# Editing a nanobody against a Dabb family protein

The target is a Dabb family protein, or possibly one domain of it, from a Candidatus Manganitrophaceae bacterium.

Target sequence: MLKHIVIWQLKEAVEDRSYSENAHVLRETLESLVGKIPGLLKIEVGFDENAKDPDVVLYSELESWEALSVYKEHPDHQAVIPLVKTLCTARRVVDYEV

The binder is a 124-residue nanobody, with binding loops CDR1, CDR2 and CDR3.

Starting sequence: QVQLQESGGGLVQAGGSLRLSCAASGRTSIVLVIGWFRQAPGKEREFVATVRLKSGDAVYADFVKGRFTLSRDNAKNMVYLQMNSLKPEDTAVYYCGARLLRELTDNEAQYIYWGQGTQVTVSS

The predicted pose of the binder on its target:
Amino acid sequence: MLKHIVIWQLKEAVEDRSYSENAHVLRETLESLVGKIPGLLKIEVGFDENAKDPDVVLYSELESWEALSVYKEHPDHQAVIPLVKTLCTARRVVDYEV
Amino acid sequence: QVQLQESGGGLVQAGGSLRLSCAASGRTSIVLVIGWFRQAPGKEREFVATVRLKSGDAVYADFVKGRFTLSRDNAKNMVYLQMNSLKPEDTAVYYCGARLLRELTDNEAQYIYWGQGTQVTVSS
């Protein structure tokens, strides 16, 4: 099982939405990928709902390193990349096997 | 979540008209653009038209040639595709898709939520 973890900072007031609104847009969009991409076992998008300008974490579980490659190239994942790039900056990624 | 439901499809003779509806429900406040695509049997899904919900700005595929018109009723979370002067080649399943960014695009991959489609059949 592979853990794929991403952290972003949100940009201020993108698309005339608040930090909180854009964090919820990211959660809803990214969590919708579960069941659409082979080998993607879990996605959870977290942020501190009490913070004004929270960082956003994606926690995901994939079957394998091969499943991670399939995930990265999958059309449904590719479709959300422009949204993430528009709303977010300062991307950091950690991948590890357990 | 955002749900989309198309309606208004049916059988019509060439030269006739139909009005398709795309009803959005759920967290509709995050939807900024609604687009229409169509797919005939054995063909890829192709762009028809797209509209920015706030401004009403719209882009149409070249084959539309003024025959189709988008409109919206934001209070009801509805987008309409008025299709006039229909031709047999307009026969397809028509889908609406939702985009969470304001940019208008003909790229179906940029639409995240989709309805299940409505069949339009144009007979000779």

The target's site comprises a loop from Val14 to Arg17 and helical residues from Ser20 to Ser32 and from Ala79 to Leu87. Numbering runs sequentially along each chain, without an antibody scheme. All structures and binding effects here are computed, and none is measured.

Each round edits the reference, the best design up to that point. Edited residues always belong to the binder.

## Round 1: Leu32Trp

Leu32, in CDR1, rests against the target's Glu15. Predicted binding by the Leu32Trp variant trails that of the reference, and the edit is dropped.

The variant has no reliable placement on the target. Tryptophan's rigid double ring may be too bulky beside the target's loop.

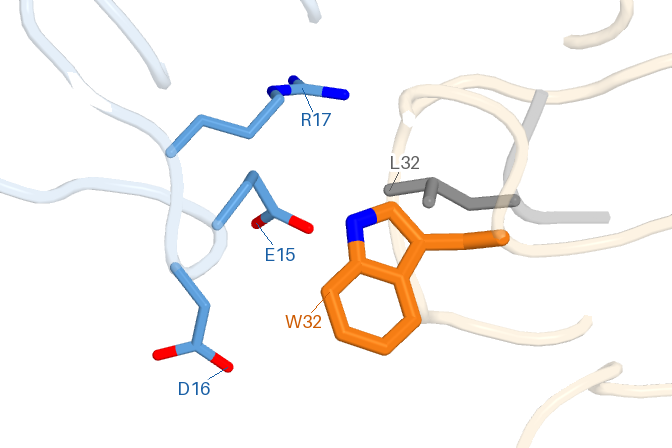
Leu32Trp beside the target's Glu15, Asp16 and Arg17, with the old side chain gray, the new one orange and target residues blue. Each close-up shows one of several predicted models, with close polar atoms joined by dashes; the text counts only contacts that most of the models share.

## Round 2: Leu100Phe

Leu100, in CDR3, touches the target's Val25 and Leu83, while its backbone hydrogen-bonds to Arg17. Relative to the reference, Leu100Phe makes the predicted interaction much stronger, and the variant becomes the reference.

Phenylalanine keeps those contacts and reaches the target's Glu28, which the binder's Ile30 and Tyr113 now also meet. The broader ring probably covers this hydrophobic patch between the helices more fully.

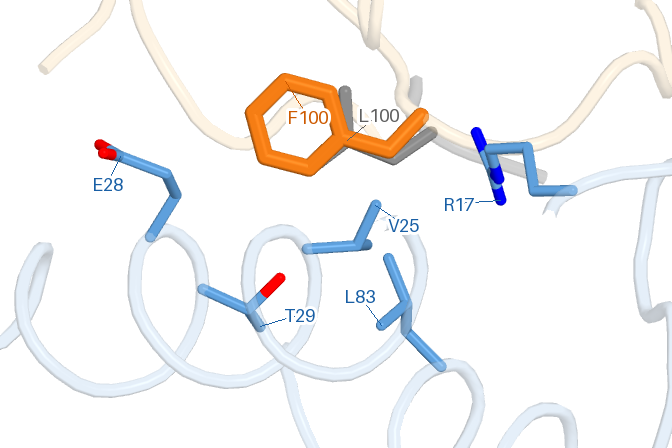
Leu100Phe with the target's Arg17, Val25, Glu28, Thr29 and Leu83.

## Round 3: Arg27Tyr

Arg27, in CDR1, lies against the target's His24 and hydrogen-bonds to it. In this binder, Arg27Tyr does not appreciably alter predicted binding, so the reference stands.

Tyrosine touches His24 and Glu28 without the hydrogen bond, and the binder's Ile112 gains contact with the target's Leu83. These gains and losses may cancel.

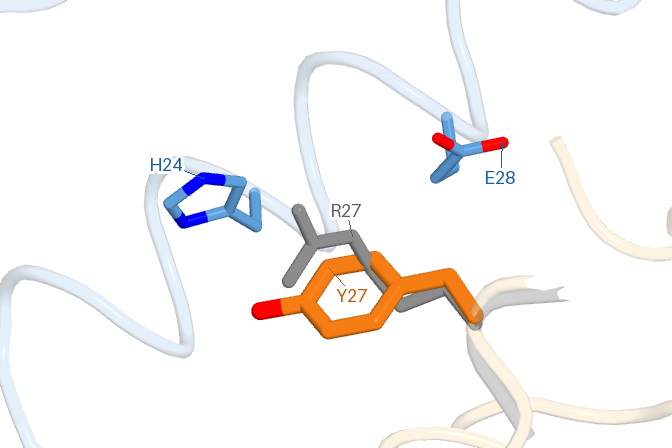
Arg27Tyr with the target's His24 and Glu28.

## Round 4: Gln110Trp

Gln110, in CDR3, only grazes the target's Ala79 and Pro82. With Gln110Trp, the binder is predicted to underperform the reference, and the edit is discarded.

Tryptophan settles against Pro82, a contact that does not explain the decline. Added contact alone is no guarantee of improvement.

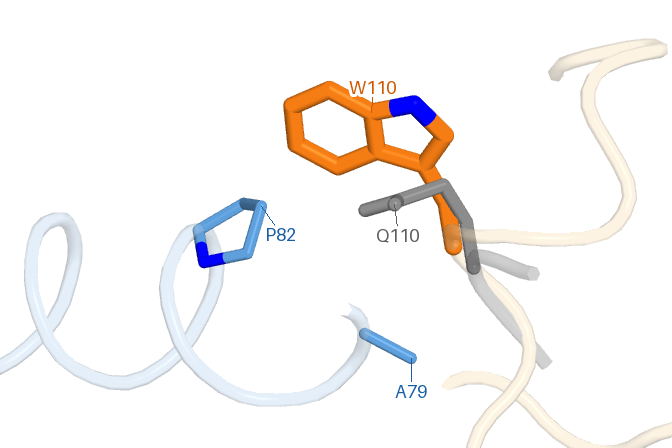
Gln110Trp with the target's Ala79 and Pro82.

## Round 5: Tyr113Ser

Tyr113, in CDR3, touches the target's Glu28 and Ser32 and hydrogen-bonds to Glu28's side chain and backbone. When the binder takes Tyr113Ser, its predicted affinity rises, making this the new reference.

Serine hardly reaches Glu28, but the backbone of the binder's Val2 now hydrogen-bonds to that glutamate. Removing the ring may let the nanobody's N-terminus sit more favorably.

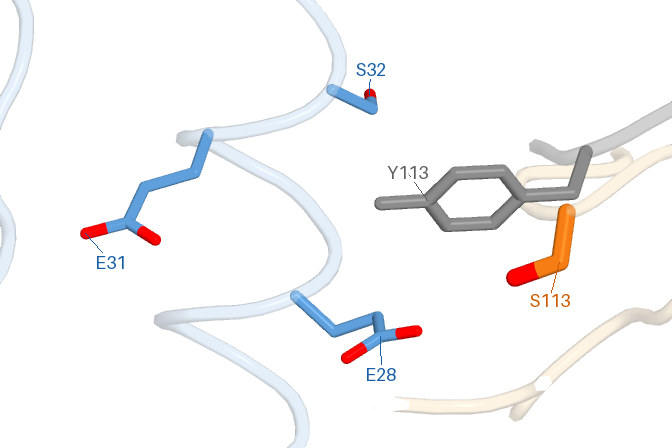
Tyr113Ser with the target's Glu28, Glu31 and Ser32.

## Round 6: Leu101Pro and Ser113Tyr

In CDR3, Leu101 touches the target's Glu15, Leu83 and Thr86, while Ser113 skims Glu28. Predicted binding by the variant with Leu101Pro and Ser113Tyr falls far behind that of the reference, and neither edit is kept.

No dependable pose emerges. The round 2 design docks with Tyr113 and differs only at position 101, which points to proline. It probably constrains the loop's backbone while giving up leucine's hydrophobic reach.

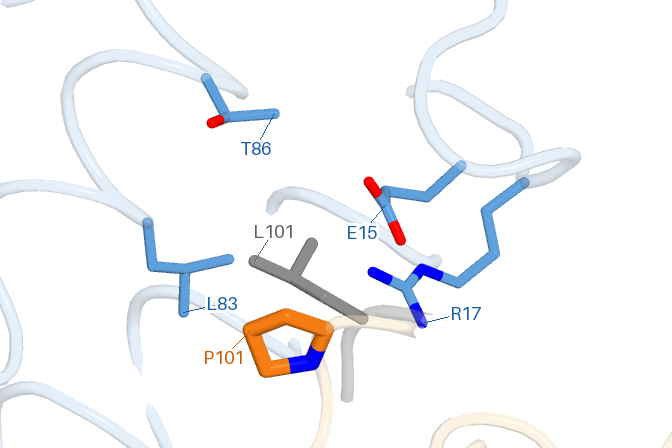
Leu101Pro with the target's Glu15, Arg17, Leu83 and Thr86.

## Round 7: Arg27Tyr and Leu101Phe

Arg27 still hydrogen-bonds to the target's His24, and Leu101 meets Glu15, Leu83 and Thr86. Relative to the reference, Arg27Tyr and Leu101Phe together make the predicted interaction stronger, and both are carried forward.

Tyr27 keeps the bond to His24, while Phe101 retains leucine's partners and adds Val25 and Leu87. The binder's Ile30 also gains the target's Glu21, and Ile112 gains Leu83. Since Arg27Tyr alone was neutral in an earlier background, fuller hydrophobic packing by Phe101 is the likelier cause, though it is never tested alone.

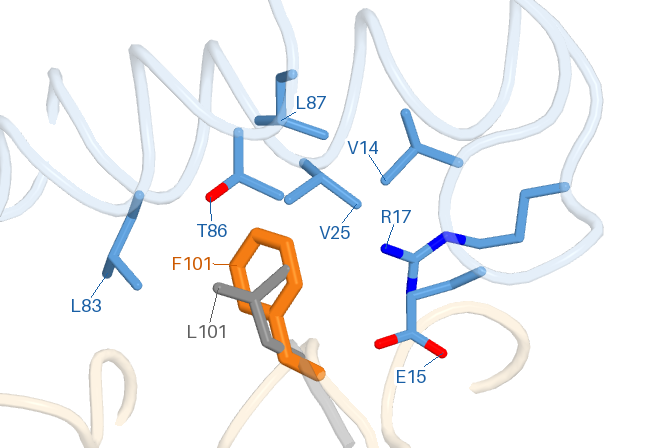
Leu101Phe with the target's Val14, Glu15, Arg17, Val25, Leu83, Thr86 and Leu87.

## Round 8: Ala109Ser

Ala109, in CDR3, brushes the target's Ala79. In this binder, Ala109Ser leaves predicted binding about the same and is not adopted.

Serine makes the same faint contact, suggesting that its hydroxyl finds nothing useful at this edge of the site.

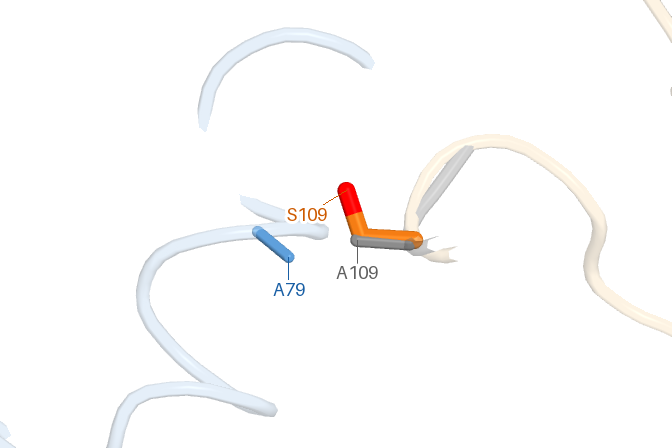
Ala109Ser with the target's Ala79.

## Round 9: Ile112Thr

Ile112, in CDR3, nestles against the target's Thr29 and Leu83. With Ile112Thr, the binder underperforms the reference in the prediction, so isoleucine stays.

Threonine touches Glu28 instead. It is branched like isoleucine but shorter and more polar, and probably cannot bridge the two helices.

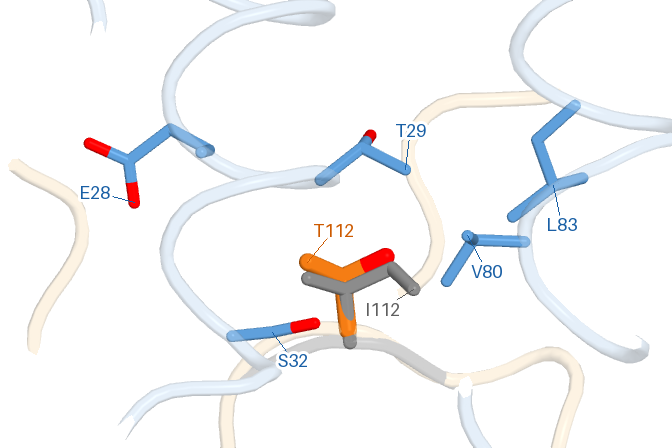
Ile112Thr with the target's Glu28, Thr29, Ser32, Val80 and Leu83.

## Round 10: Arg102His

Arg102, in CDR3, forms salt bridges with the target's Glu15 and Asp16, and also meets Glu15 through packing and a backbone hydrogen bond. When the binder takes Arg102His, its predicted affinity holds steady, and the reference is unchanged.

Histidine loses the salt bridges but keeps the other contacts and adds a side-chain hydrogen bond to Glu15. Water weakens exposed charge pairs, which may be why a hydrogen bond can substitute.

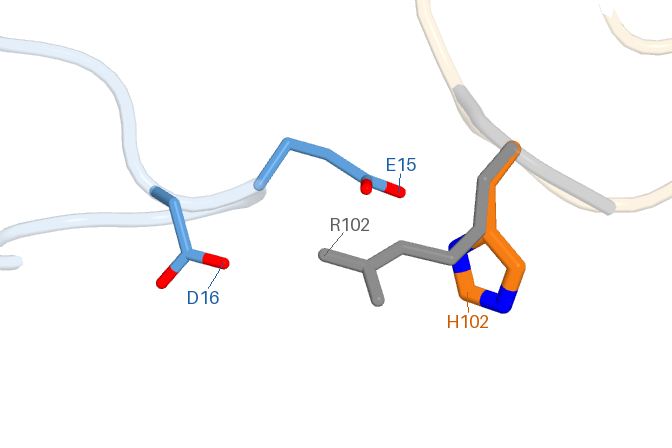
Arg102His with the target's Glu15 and Asp16.

## Round 11: Tyr27Ile and Ile30Pro

In CDR1, Tyr27 hydrogen-bonds to the target's His24, while Ile30 touches Glu21 and Val25 and bonds to Arg17 through its backbone. Predicted binding by the variant with Tyr27Ile and Ile30Pro lags far behind that of the reference, and both edits are dropped.

The variant cannot be placed with confidence. Isoleucine's side chain cannot hydrogen-bond to His24, and proline may bend the backbone away from Arg17, so either could be responsible.

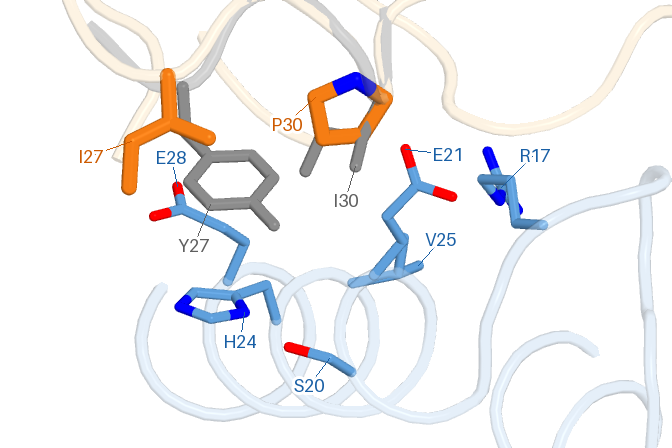
Ile30Pro and Tyr27Ile, overlaid on the earlier design's pose, with the target's Arg17, Ser20, Glu21, His24, Val25 and Glu28.

## Round 12: Phe100Lys

Phe100 now lies against the target's Val25 and Glu28, with its backbone bonded to Arg17. Relative to the reference, Phe100Lys makes the predicted interaction much weaker and is set aside.

No trustworthy pose remains. Although lysine could in principle pair with Glu28, burying a charge beside Val25 probably costs too much.

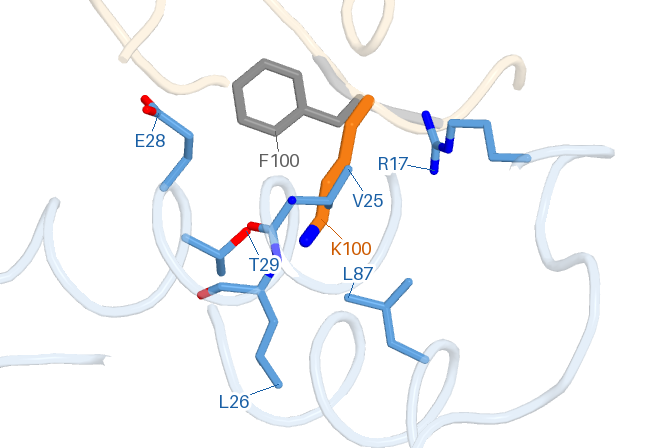
Phe100Lys, overlaid on the earlier design's pose, with the target's Arg17, Val25, Leu26, Glu28, Thr29 and Leu87.

## Round 13: Phe100Gln

The same ring, against the target's Val25 and Glu28, gives way to an uncharged amide. In this binder, Phe100Gln sharply reduces predicted binding, so phenylalanine stays.

Again the pose is uncertain, so charge cannot be the whole problem. Together, leucine, phenylalanine, lysine and glutamine suggest that this position needs hydrophobic bulk.

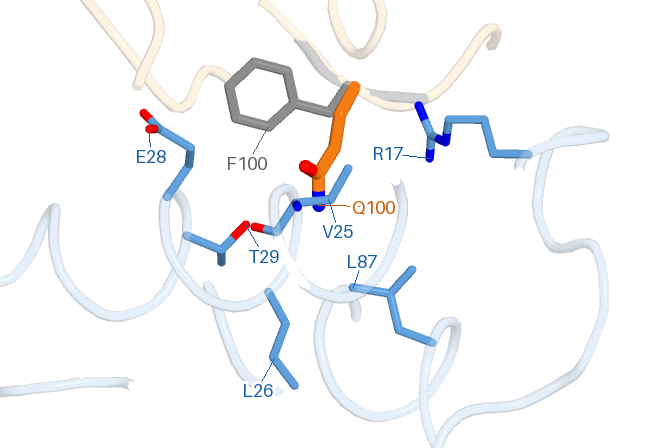
Phe100Gln, overlaid on the earlier design's pose, with the target's Arg17, Val25, Leu26, Glu28, Thr29 and Leu87.

## Round 14: Ser29Glu and Ile112Asn

The binder's Ser29, in CDR1, grazes the target's Glu21, while Ile112 touches the target's Thr29 and Leu83. With Ser29Glu and Ile112Asn, the binder is predicted to underperform the reference badly, and neither edit is kept.

Both new side chains make only faint contact. The binder's Phe101 also loses Val25, and Arg102 loses its backbone bond to Glu15. A polar residue at 112 echoes round 9, but repulsion between the new glutamate and Glu21 could contribute too.

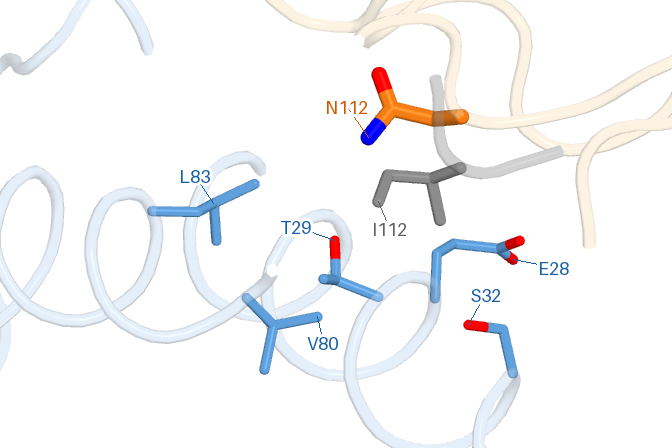
Ile112Asn with the target's Glu28, Thr29, Ser32, Val80 and Leu83.

## Round 15: Leu32Tyr and Gln110Val

Leu32 touches the target's Glu15, and Gln110 in this reference hydrogen-bonds to the backbone of the target's Ala79. When the binder takes Leu32Tyr and Gln110Val, its predicted affinity falls, and both are discarded.

Tyr32 bonds to Glu15's backbone and leans on Arg17, while Val110 has no lasting contact. The binder's Ile30 loses its bond to Arg17, and Phe101 loses Val25. Crowding by tyrosine, the lost Ala79 bond, or both may be responsible.

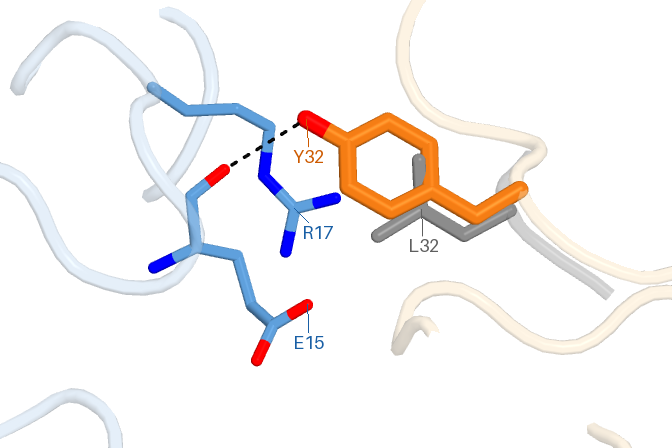
Leu32Tyr with the target's Glu15 and Arg17.

## Round 16: Ala109Leu

Ala109 still only brushes the target's Ala79. Predicted binding by the Ala109Leu variant resembles that of the reference, which stays in place.

Leucine sits more firmly against Ala79, but the binder's Tyr27 loses its bond to His24 and Ile112 loses Leu83. The local gain appears to be offset elsewhere.

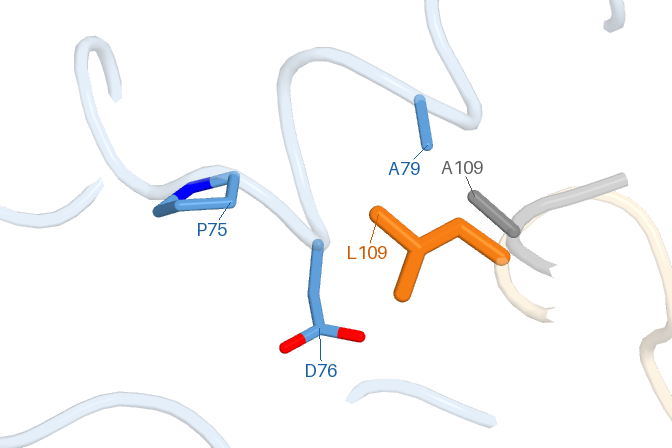
Ala109Leu with the target's Pro75, Asp76 and Ala79.

## Round 17: Ile30Tyr and Ala109Met

Ile30 touches the target's Glu21 and Val25 and bonds to Arg17, while Ala109 skims Ala79. Relative to the reference, Ile30Tyr and Ala109Met make the predicted interaction much weaker, and neither is retained.

Tyr30 adds the target's His24 but loses the Arg17 bond, and Met109 reaches Pro75 and Ala79. Elsewhere in the binder, Tyr27 leaves His24 and Gln1 loses its backbone bond to Glu28, though Ile112 gains contact there. Position 109 tolerates serine and leucine, so displacement of CDR1 by Tyr30 is plausible, but the edits are not separated.

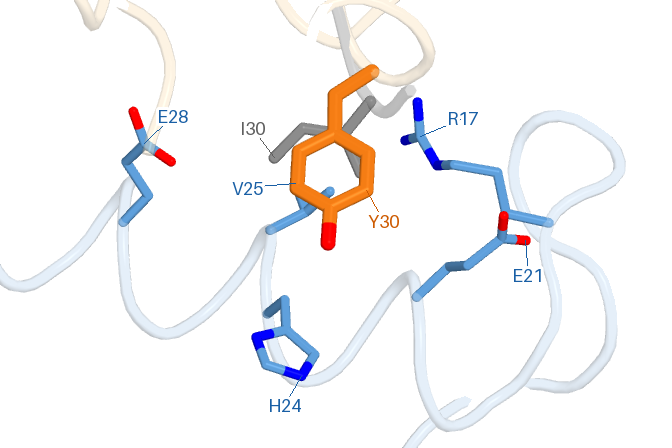
Ile30Tyr with the target's Arg17, Glu21, His24, Val25 and Glu28.

## Round 18: Leu32Gly

Leu32 remains against the target's Glu15. In this binder, Leu32Gly greatly reduces predicted binding and is dropped.

Glycine only grazes Arg17. The binder's Ile30 trades Glu21 for Glu28, and Phe101 loses Val25. Arg102 gains a bond to Glu15's backbone but approaches the target's like-charged Arg17. With larger rings also faring poorly here, leucine seems to be a well-sized support for the neighboring contacts.

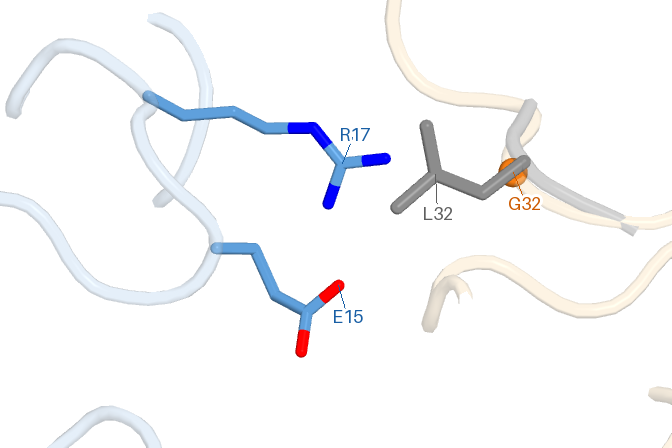
Leu32Gly with the target's Glu15 and Arg17.

## The final design

The best design comes from round 7 and carries Arg27Tyr, Leu100Phe, Leu101Phe and Tyr113Ser. It is predicted to bind far better than the starting nanobody, with a confidently modelled interface.

Final sequence: QVQLQESGGGLVQAGGSLRLSCAASGYTSIVLVIGWFRQAPGKEREFVATVRLKSGDAVYADFVKGRFTLSRDNAKNMVYLQMNSLKPEDTAVYYCGARFFRELTDNEAQYISWGQGTQVTVSS

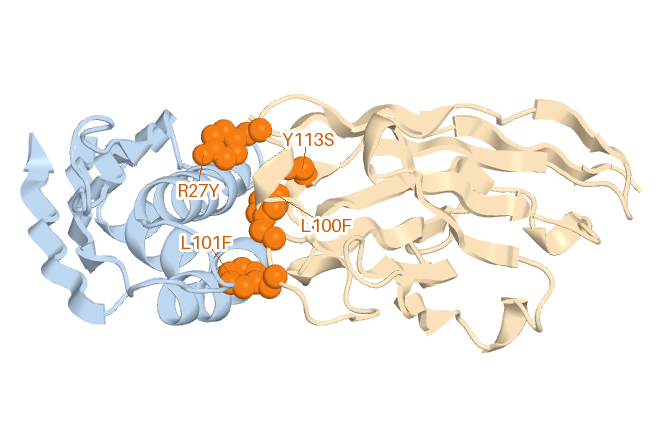
The final complex, with the target pale blue, the binder pale orange and side chains that differ from the start as orange spheres.

## What this target wants from a binder

The predictions favor a hydrophobic CDR3 over the target's Val25, Thr29, Leu83 and Leu87, with phenylalanine at binder positions 100 and 101 and isoleucine at 112. Polar replacements at 100 or 112, and proline at 101, are best avoided.

In CDR1, they favor medium-sized aliphatic side chains at 30 and 32. Every variant with an aromatic ring at either position, proline at 30 or glycine at 32 fares worse, although several carry a second edit.

Polar contacts surround this core. The binder's backbone bonds to the target's Arg17 from positions 30 and 100, and to Glu28 from Gln1 and Val2, with serine preferred over tyrosine at nearby 113. Glutamine at 110, bonded to Ala79's backbone, is worth keeping.

The predictions allow more freedom elsewhere: arginine or tyrosine at 27 facing the target's His24, arginine or histidine at 102 facing Glu15, and alanine, serine or leucine at 109.